The target, a CREG-like beta-barrel domain-containing protein from Methylophaga sp.: MTTISPRQFINTQRYGVLSTFSVAEAGYPFGSIAPYIVTDKGELAIFISHLAEHTHNIQVNPKISLTIFDPKDAANPTAGMRLTCLAVAIPAQDQISLRETYLNKFPDSEMILSLPGFHFYLLKLVKIHLVAGFGQVRWLEAEQLSL

The starting design, a 71-residue minibinder: MSEIERMAKEVIELAKEKGLKAVAVAMTIYMNLYEDITNPKLKEKRAKELKEIVGYLLEGLKEWKKETGEQ

Predicted starting complex, target first:
């Protein structure tokens, strides 16, 4: 059995820790949990509310990170893969196709997808920090992931 | 039309499609998002916006009731 690729890992995980620049406490990161999807083009997207604090933070400074890990590995960090995706969060142009992708991944989300004030943001990847387990650590360029 | 007024009108349209529970679900989620805010100026702004949403929702429900002759 071979190690799962970074692309396969991203495609199978469901949630990440979204880090934004806090407006309330300048100089501090603001951490929140965000479900994410992978688009047909292999891009990451998050679904966030106009009302949320992390959305306000993004509107002031769109530079973010999304840290993706398998919750089953949380108790044994040396065994699991983790990625921290450095990105710029940009409102998505095509909200409709992303709704369909989101519903396929999160089938119990029909009501929240229908609520006004929620929007998809694409995460335009800059760089990815990969921890592959057993001390294997490296940086990937965004192009290495979009394959 | 403001983003808040648009949101409220869209919640009414959702209620016409999926039932009045859509209003309760929307307000529950919006209140939870508000409660999580730590930025004091943002929290004050969102509190005012939630009051506006409630006002627009009440108007929209009254108008819908008139249109249908009420269930």
């Amino acid at each position: 059995m071979t190690t799962i690729s970074p692309r396969q890992f991203i495609n199978t995980q469901r949630y990440g820790v979204l880090s934004t620049f806090s407006v309330a406490e300048a100089g501090y990161p603001f951490g929140s949990i965000a479900p994410y999807i992978v688009t047909d083009k292999g891009e990451l997207a998050i679904f966030i509310s106009h009302l949320a604090e992390h959305t306000h933070n993004i509107q002031v400074n769109p530079k973010i990170s999304l840290t993706i890990f398998d919750p089953k590995d949380a108790a044994n960090p040396t065994a699991g893969m983790r990625l921290t995706c450095l990105a710029v969060a940009i409102p998505a142009q095509d909200q409709i196709s992303l709704r369909e992708t989101y519903l396929n991944k999160f089938p119990d989300s029909e009501m929240i997808l229908s609520l006004p004030g929620f929007h998809f943001y694409l995460l335009k990847l800059v760089k990815i920090h990969l921890v592959a387990g057993f001390g294997q650590v490296r940086w990937l360029e965004a192009e290495q992931l979009s394959l | 039309m403001s983003e808040i007024e648009r949101m409220a009108k869209e919640v009414i349209e959702l209620a016409k499609e999926k039932g009045l529970k859509a209003v309760a679900v929307a307000m529950t989620i919006y209140m939870n998002l508000y409660e999580d805010i730590t930025n004091p100026k943002l929290k004050e702004k969102r509190a005012k916006e939630l009051k506006e949403i409630v006002g627009y929702l009440l108007e929209g429900l009254k108008e819908w009731k008139k249109e249908t002759g009420e269930q």

The site combined two main stretches of the target. One ran from Glu110 to Phe118 and offered the nonpolar Met111, Leu115, Pro116 and Phe118 to the binder's first two helices. The other, from His50 to His56, presented Leu51 among polar groups, with Glu53 facing the loop between binder helices 2 and 3. All structures and effects on binding here were a prediction model's estimates, not measurements. Each design was built on and compared with the best so far, called the template.

The interaction between the target and the V25G variant was predicted to suffer greatly. Binder Val25, in helix 2, had rested against target Met111, and with glycine the binder could not be placed reliably. Glycine removed the nonpolar side chain and may also have loosened the helix.

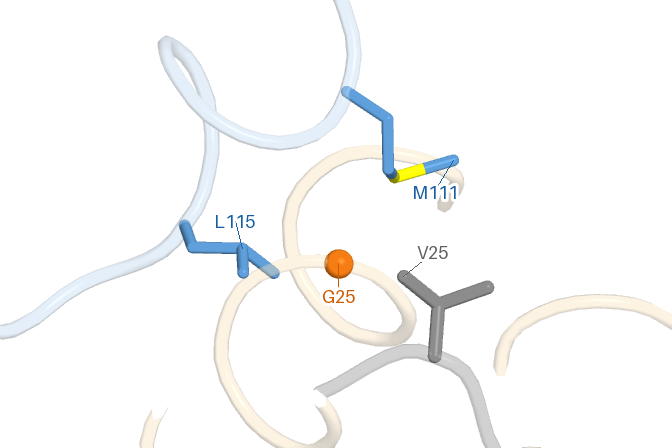
V25G laid onto the earlier pose, with the old side chain in gray, the new residue in orange and target Met111 and Leu115 in blue. In every panel, a dashed line is a polar contact in that particular model; only those that persist from model to model count as bonds in the text.

For the E49L variant, the prediction was much worse binding. Binder Glu49, in helix 3, had only grazed target Leu51, yet leucine left no dependable model of the complex. So marginal a contact did not explain the loss.

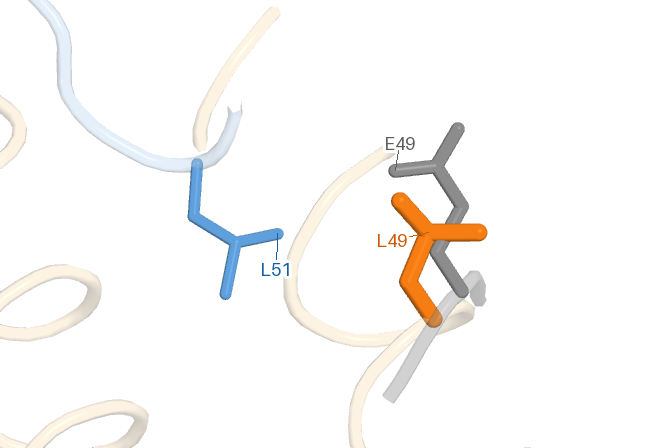
E49L beside target Leu51.

Versus the template, the E3L+N39K variant was probably the weaker binder by far. Binder Glu3 in helix 1 had leaned on target His50, while binder Asn39 in the loop had touched target Ala24 and made a backbone hydrogen bond to target Glu53. The variant's placement was uncertain, and either substitution could have been responsible.

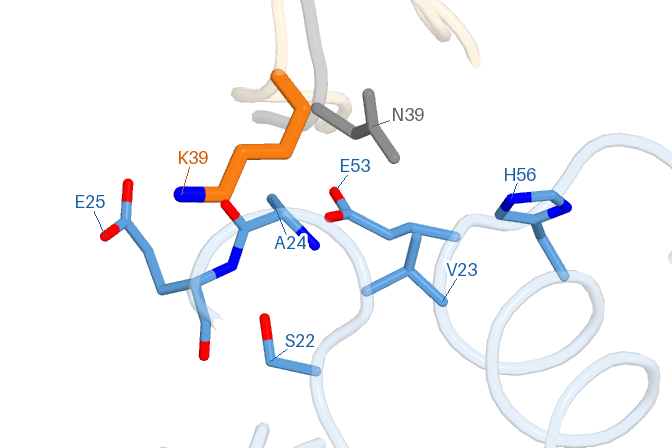
N39K laid onto the earlier pose, near target Val23, Ala24, Glu53 and His56.

The short version for K18R+L42A: likely much worse binding. Binder Lys18 in helix 1 had formed a salt bridge with target Glu110, and binder Leu42 in helix 3 had lain against target Glu53 and His56. No trustworthy pose emerged. Since arginine kept the charge, losing leucine's bulk seemed the likelier cause, though neither substitution was tested alone.

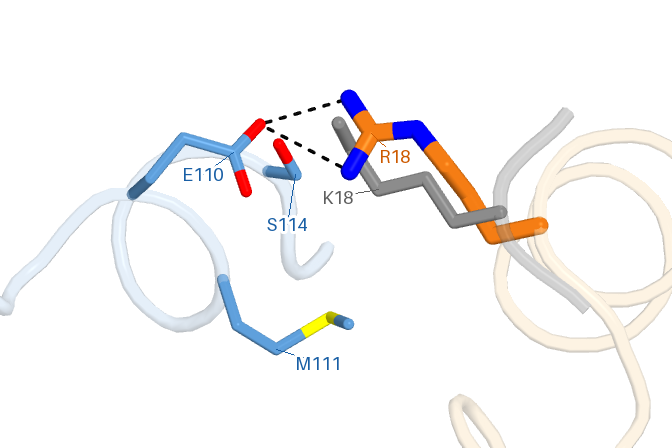
K18R with target Glu110, Met111 and Ser114.

With I29W+I37N applied, predicted binding to the target was sharply reduced. Binder Ile29 in helix 2 had sat against target Leu115 and Phe118, and binder Ile37 in the loop had skimmed target Leu51 and Glu53. The modelled complex became unreliable. Tryptophan may have been too large for its space, asparagine too polar for its surroundings, or both.

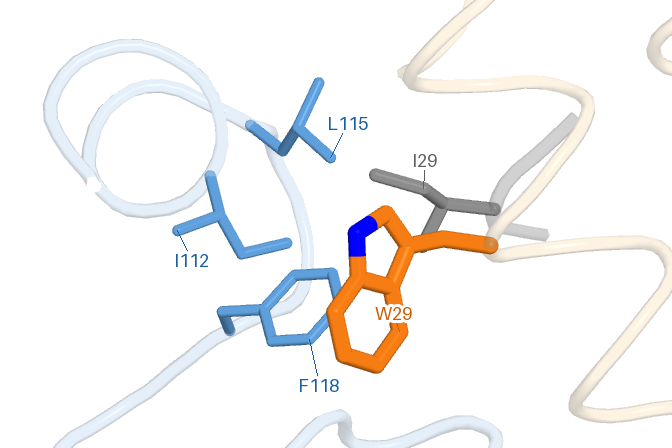
I29W with target Ile112, Leu115 and Phe118.

The I37M variant was expected to bind the target far less avidly than the template. Binder Ile37 had made only glancing contact with target Leu51 and Glu53, but even a nonpolar replacement left the binder without a convincing position. Isoleucine's branched shape may have supported the loop in a way that flexible methionine could not.

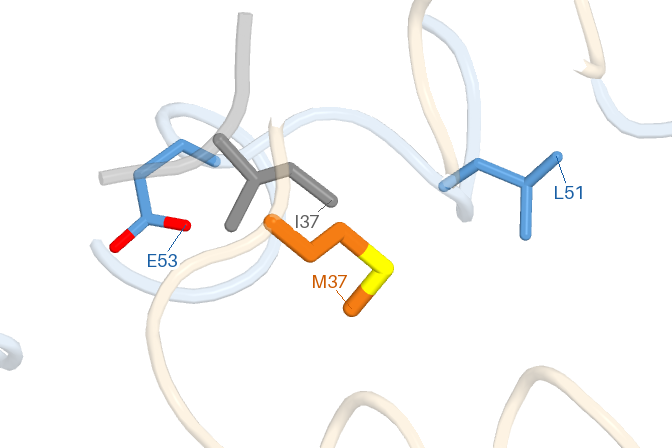
I37M with target Leu51 and Glu53.

The interaction between the target and the L58Q variant was predicted to benefit. Binder position 58, in helix 3, had no consistent contact with the target as either leucine or glutamine, so any effect was presumably indirect, perhaps through the binder's own fold. This design replaced the starting sequence as the template.

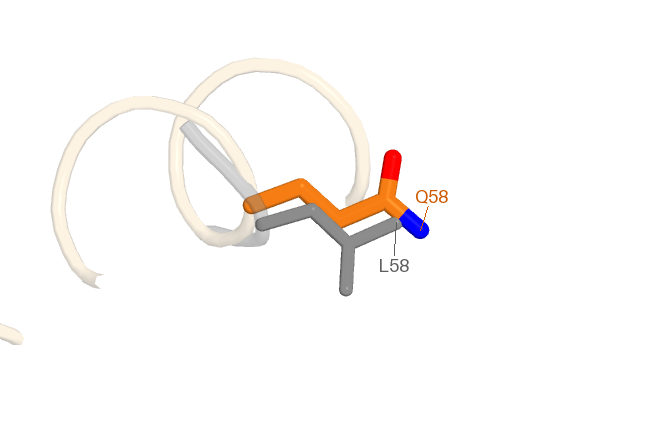
L58Q, with no target residue close enough to draw.

For the A24S+I29A variant, the prediction was better binding. Both positions lay in binder helix 2, where residue 24 made no lasting target contact before or after. Ile29 had pressed on target Leu115 and Phe118, whereas Ala29 only brushed these and target Ile112. Binder Leu14 and Lys18 gained packing against target Met111, while binder Glu3 eased off target His50 and binder Met7 off target Leu51 and Gly117. The smaller side chain may have let the helices settle toward Met111, although its effect was not separated from the serine's. Both substitutions were carried forward.

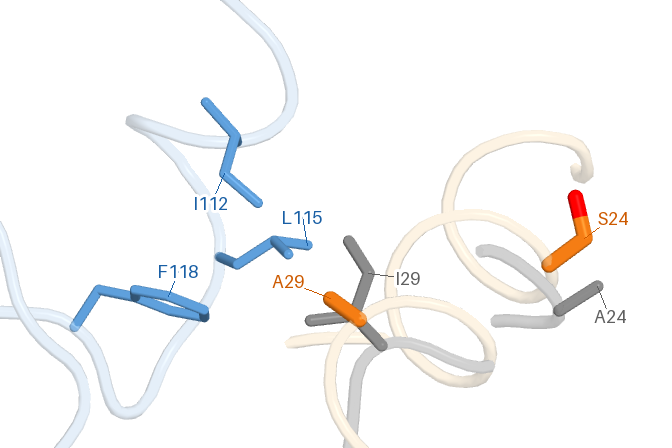
A24S+I29A with target Ile112, Leu115 and Phe118.

Versus the new template, the A29V+R46Y variant was predicted to be much the weaker binder. Binder Val29 restored packing against target Leu115 and Phe118. In helix 3, binder Arg46 had hydrogen-bonded to the backbones of target His50 and Leu51; tyrosine lay against both but kept only the bond to His50. The missing bond, the lost charge or renewed bulk at position 29 could each have outweighed the added packing.

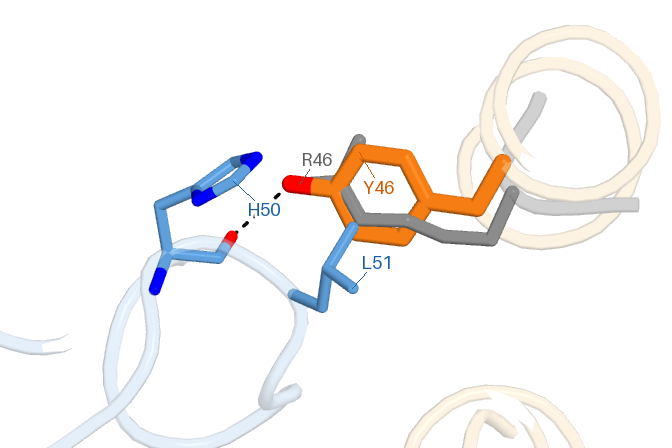
R46Y with target His50 and Leu51.

The short version for L33I+E44K: likely better binding. Binder Ile33 in helix 2 met target Leu51, Ala52 and Phe118, just as leucine had, and binder position 44 in helix 3 stayed out of steady contact. Isoleucine may have fitted that nonpolar patch better, or lysine may have suited the binder's surface, but the contacts did not settle it. Both substitutions joined the template.

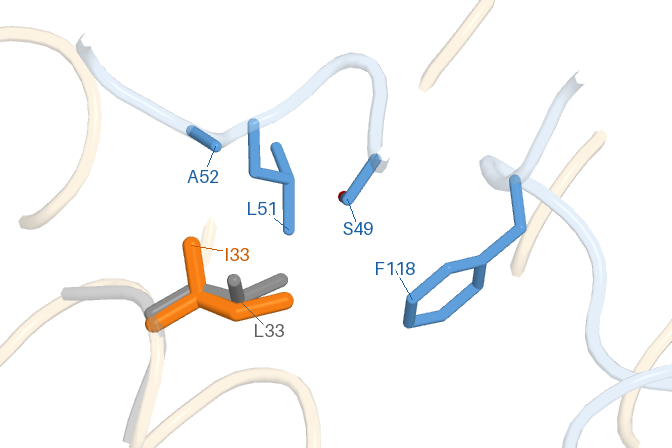
L33I with target Ser49, Leu51, Ala52 and Phe118.

With N39D applied, binding to the target was presumably maintained. Binder Asp39 kept asparagine's contact with target Ala24 and the backbone hydrogen bond to target Glu53, while binder Val25 gained contact with target Leu115. The new negative charge near Glu53 brought no evident net penalty, perhaps because the similarly shaped side chain preserved the loop. The template kept Asn39.

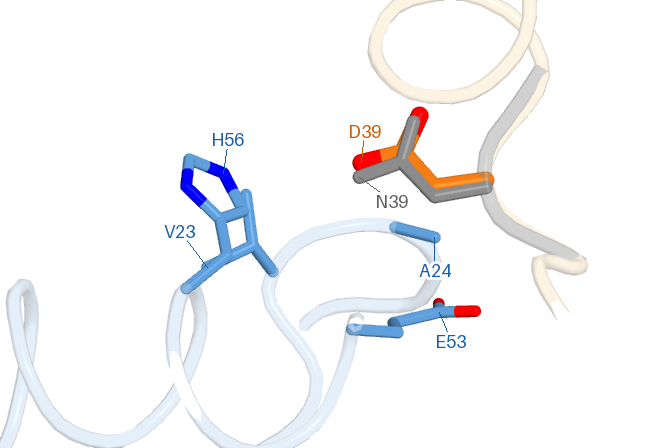
N39D with target Val23, Ala24, Glu53 and His56.

The E3T+Y30M variant was expected to bind far less avidly than the template. Binder Tyr30 in helix 2 had spanned target Leu51 and Phe118 and hydrogen-bonded to the backbone of target Pro116. Methionine, lacking ring and hydroxyl, kept only Phe118. The binder shifted, losing the packing of its Leu14 against target Ser114 and of its Lys18 and Lys21 against target Met111. E3T gave up just a faint contact with target His50, making Y30M the more plausible, though unproven, cause.

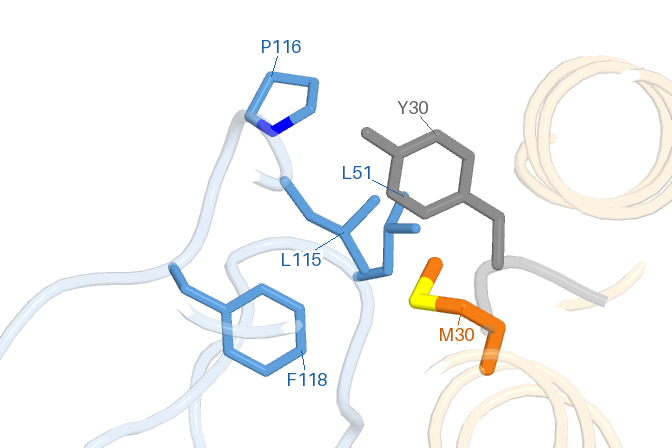
Y30M with target Leu51, Leu115, Pro116 and Phe118.

The interaction between the target and the D36K+E49L variant was predicted to suffer. Binder position 36, in helix 2, remained at the fringe of target Glu53, and reversing its charge produced no salt bridge. Binder position 49 still only grazed target Leu51. The contacts offered no explanation, though E49L had already fared badly alone.

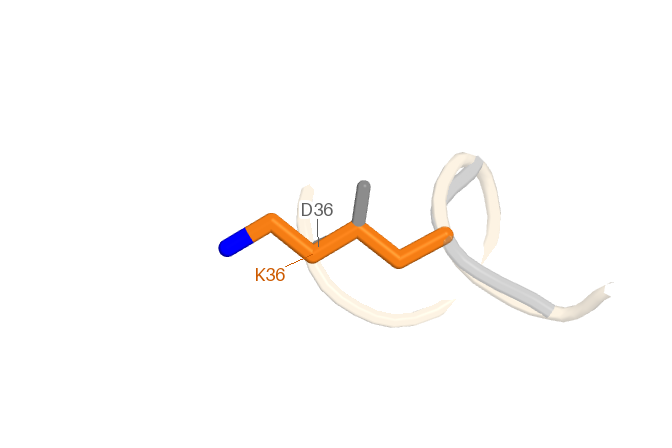
D36K, with no target residue near enough to show.

For the I37A variant, the prediction was much worse binding. Binder Ala37 stayed lightly in touch with target Glu53 but no longer reached target Leu51. Binder Tyr30, Ile33 and Leu42 lost their packing against target Leu51, Phe118 and His56, respectively. New contacts from binder Glu3 to target His50, including a hydrogen bond, and from binder Val25 to target Ile112 did not compensate. Together with I37M, this suggested that isoleucine's shape held neighboring interface residues in place.

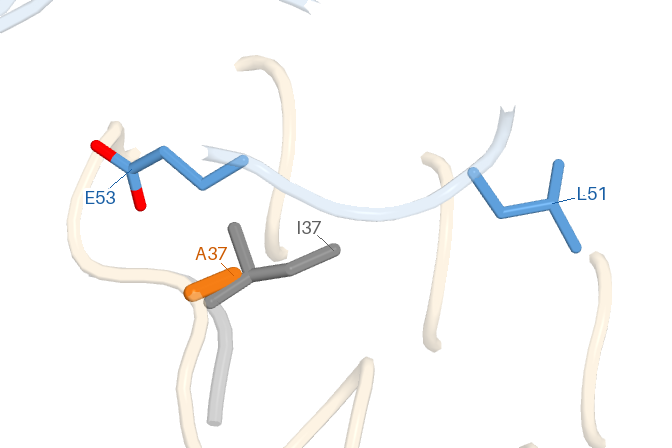
I37A with target Leu51 and Glu53.

Versus the template, the K21W+T38N variant was probably a far weaker binder. Binder position 21 in helix 2 lay against target Met111 as either lysine or tryptophan. In the loop, binder Thr38 had held target Glu53 through backbone and side-chain hydrogen bonds, whereas asparagine merely skimmed target Phe30 and Glu53. Losing those bonds to the acidic residue was the apparent cost, although tryptophan could have contributed.

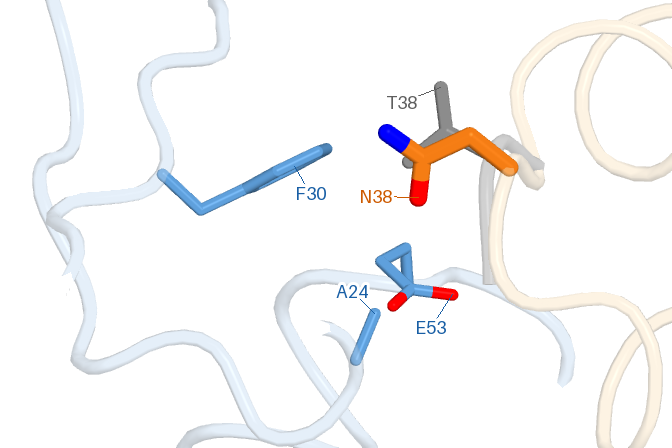
T38N with target Ala24, Phe30 and Glu53.

The short version for L14S+E49M: much worse predicted binding. Binder Leu14 in helix 1 had covered target Met111 and Ser114, but the small, polar serine scarcely reached Ser114, and binder Ala22 also came away from Met111. Binder Met49 gained packing against target Leu51, and binder Glu3 a hydrogen bond to target His50. Uncovering Met111 may have outweighed those gains, but every other design that replaced binder Glu49 had also lost ground.

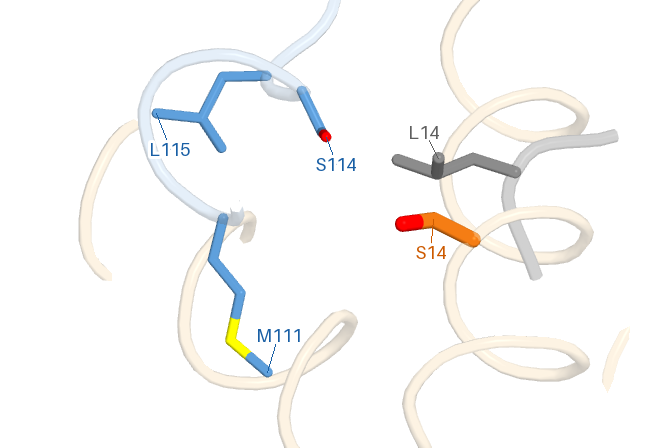
L14S with target Met111, Ser114 and Leu115.

With E70Q applied, modelled binding to the target was maintained. Binder position 70, in the C-terminal tail, made no steady target contact with or without its charge, which probably explained the tolerance. The substitution was not carried forward.

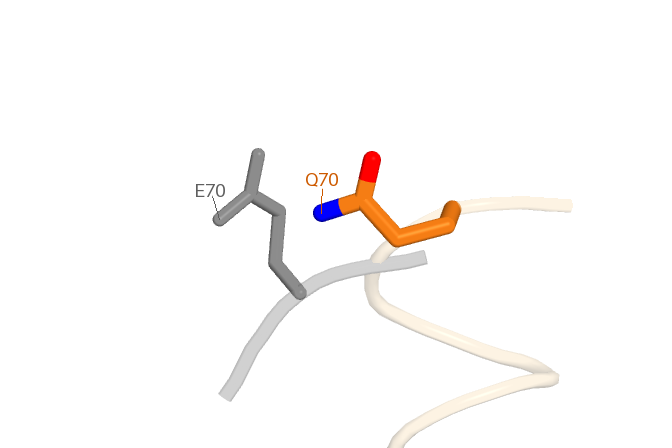
E70Q with the old binder laid onto the new pose and no target residue close enough to draw.

The A22G variant was expected to bind the target far less avidly than the template. Binder Ala22 in helix 2 had set its methyl group against target Met111, and glycine left no credible bound arrangement. As with V25G, lost packing and a more flexible helix were both plausible causes.

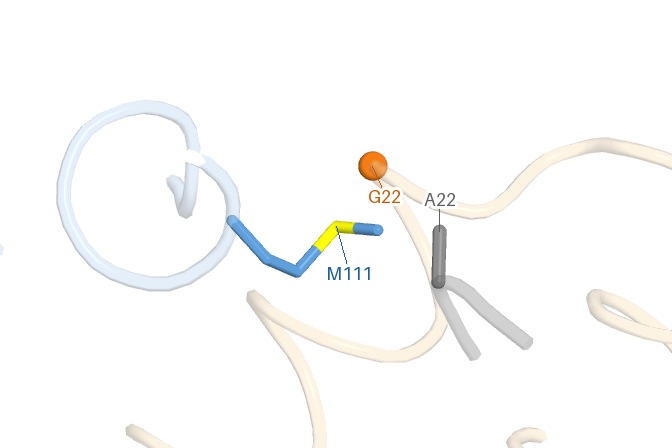
A22G laid onto the earlier pose, beside target Met111.

The best design overall carried A24S+I29A+L33I+E44K+L58Q. It had a confidently modelled interface and was predicted to bind far better than the starting design.

Its sequence: MSEIERMAKEVIELAKEKGLKAVSVAMTAYMNIYEDITNPKLKKKRAKELKEIVGYLQEGLKEWKKETGEQ

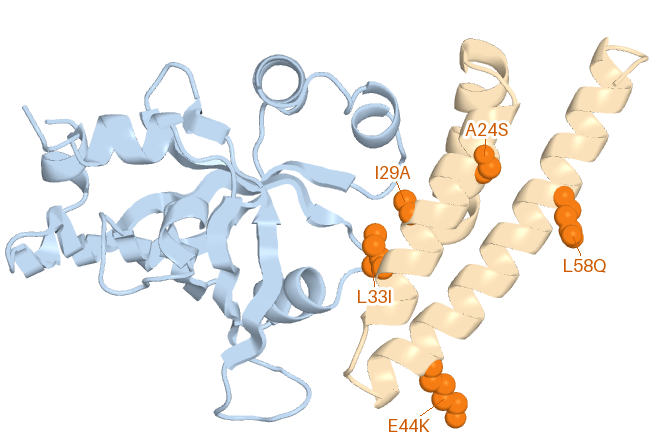
The whole final complex, with the target in pale blue, the binder in pale orange and the side chains that differ from the start as orange spheres.

The predictions favored a binder that surrounded target Met111 with nonpolar surface, supplied by its Leu14, Ala22 and Val25 and the long side chains of its Lys18 and Lys21, with Lys18 also pairing with target Glu110. Binder Met7, Glu10 and Val11 covered target Pro116. In the middle, the preferred combination was a small alanine at binder position 29, a branched isoleucine at 33 and a tyrosine at 30 that both packed and hydrogen-bonded. On the more polar side, the models favored binder Thr38 bonding to target Glu53, binder Leu42 against target Glu53 and His56, and binder Arg46 reaching the backbone of target His50 and Leu51. Binder position 37 did best as isoleucine, while 39 accepted asparagine or aspartate. Away from the interface, binder Gln58 helped, and Ser24 and Lys44 accompanied gains.

The clearest things to avoid in the binder, on these predictions, were glycine at 22 or 25, methionine or alanine at 37, and leucine at 49, even though the latter two positions hardly met the target. Added bulk at 29, smaller side chains at 14 or 42, and lost hydrogen bonds at 30, 38 or 46 also looked unfavorable, with less certainty because each came paired with another substitution.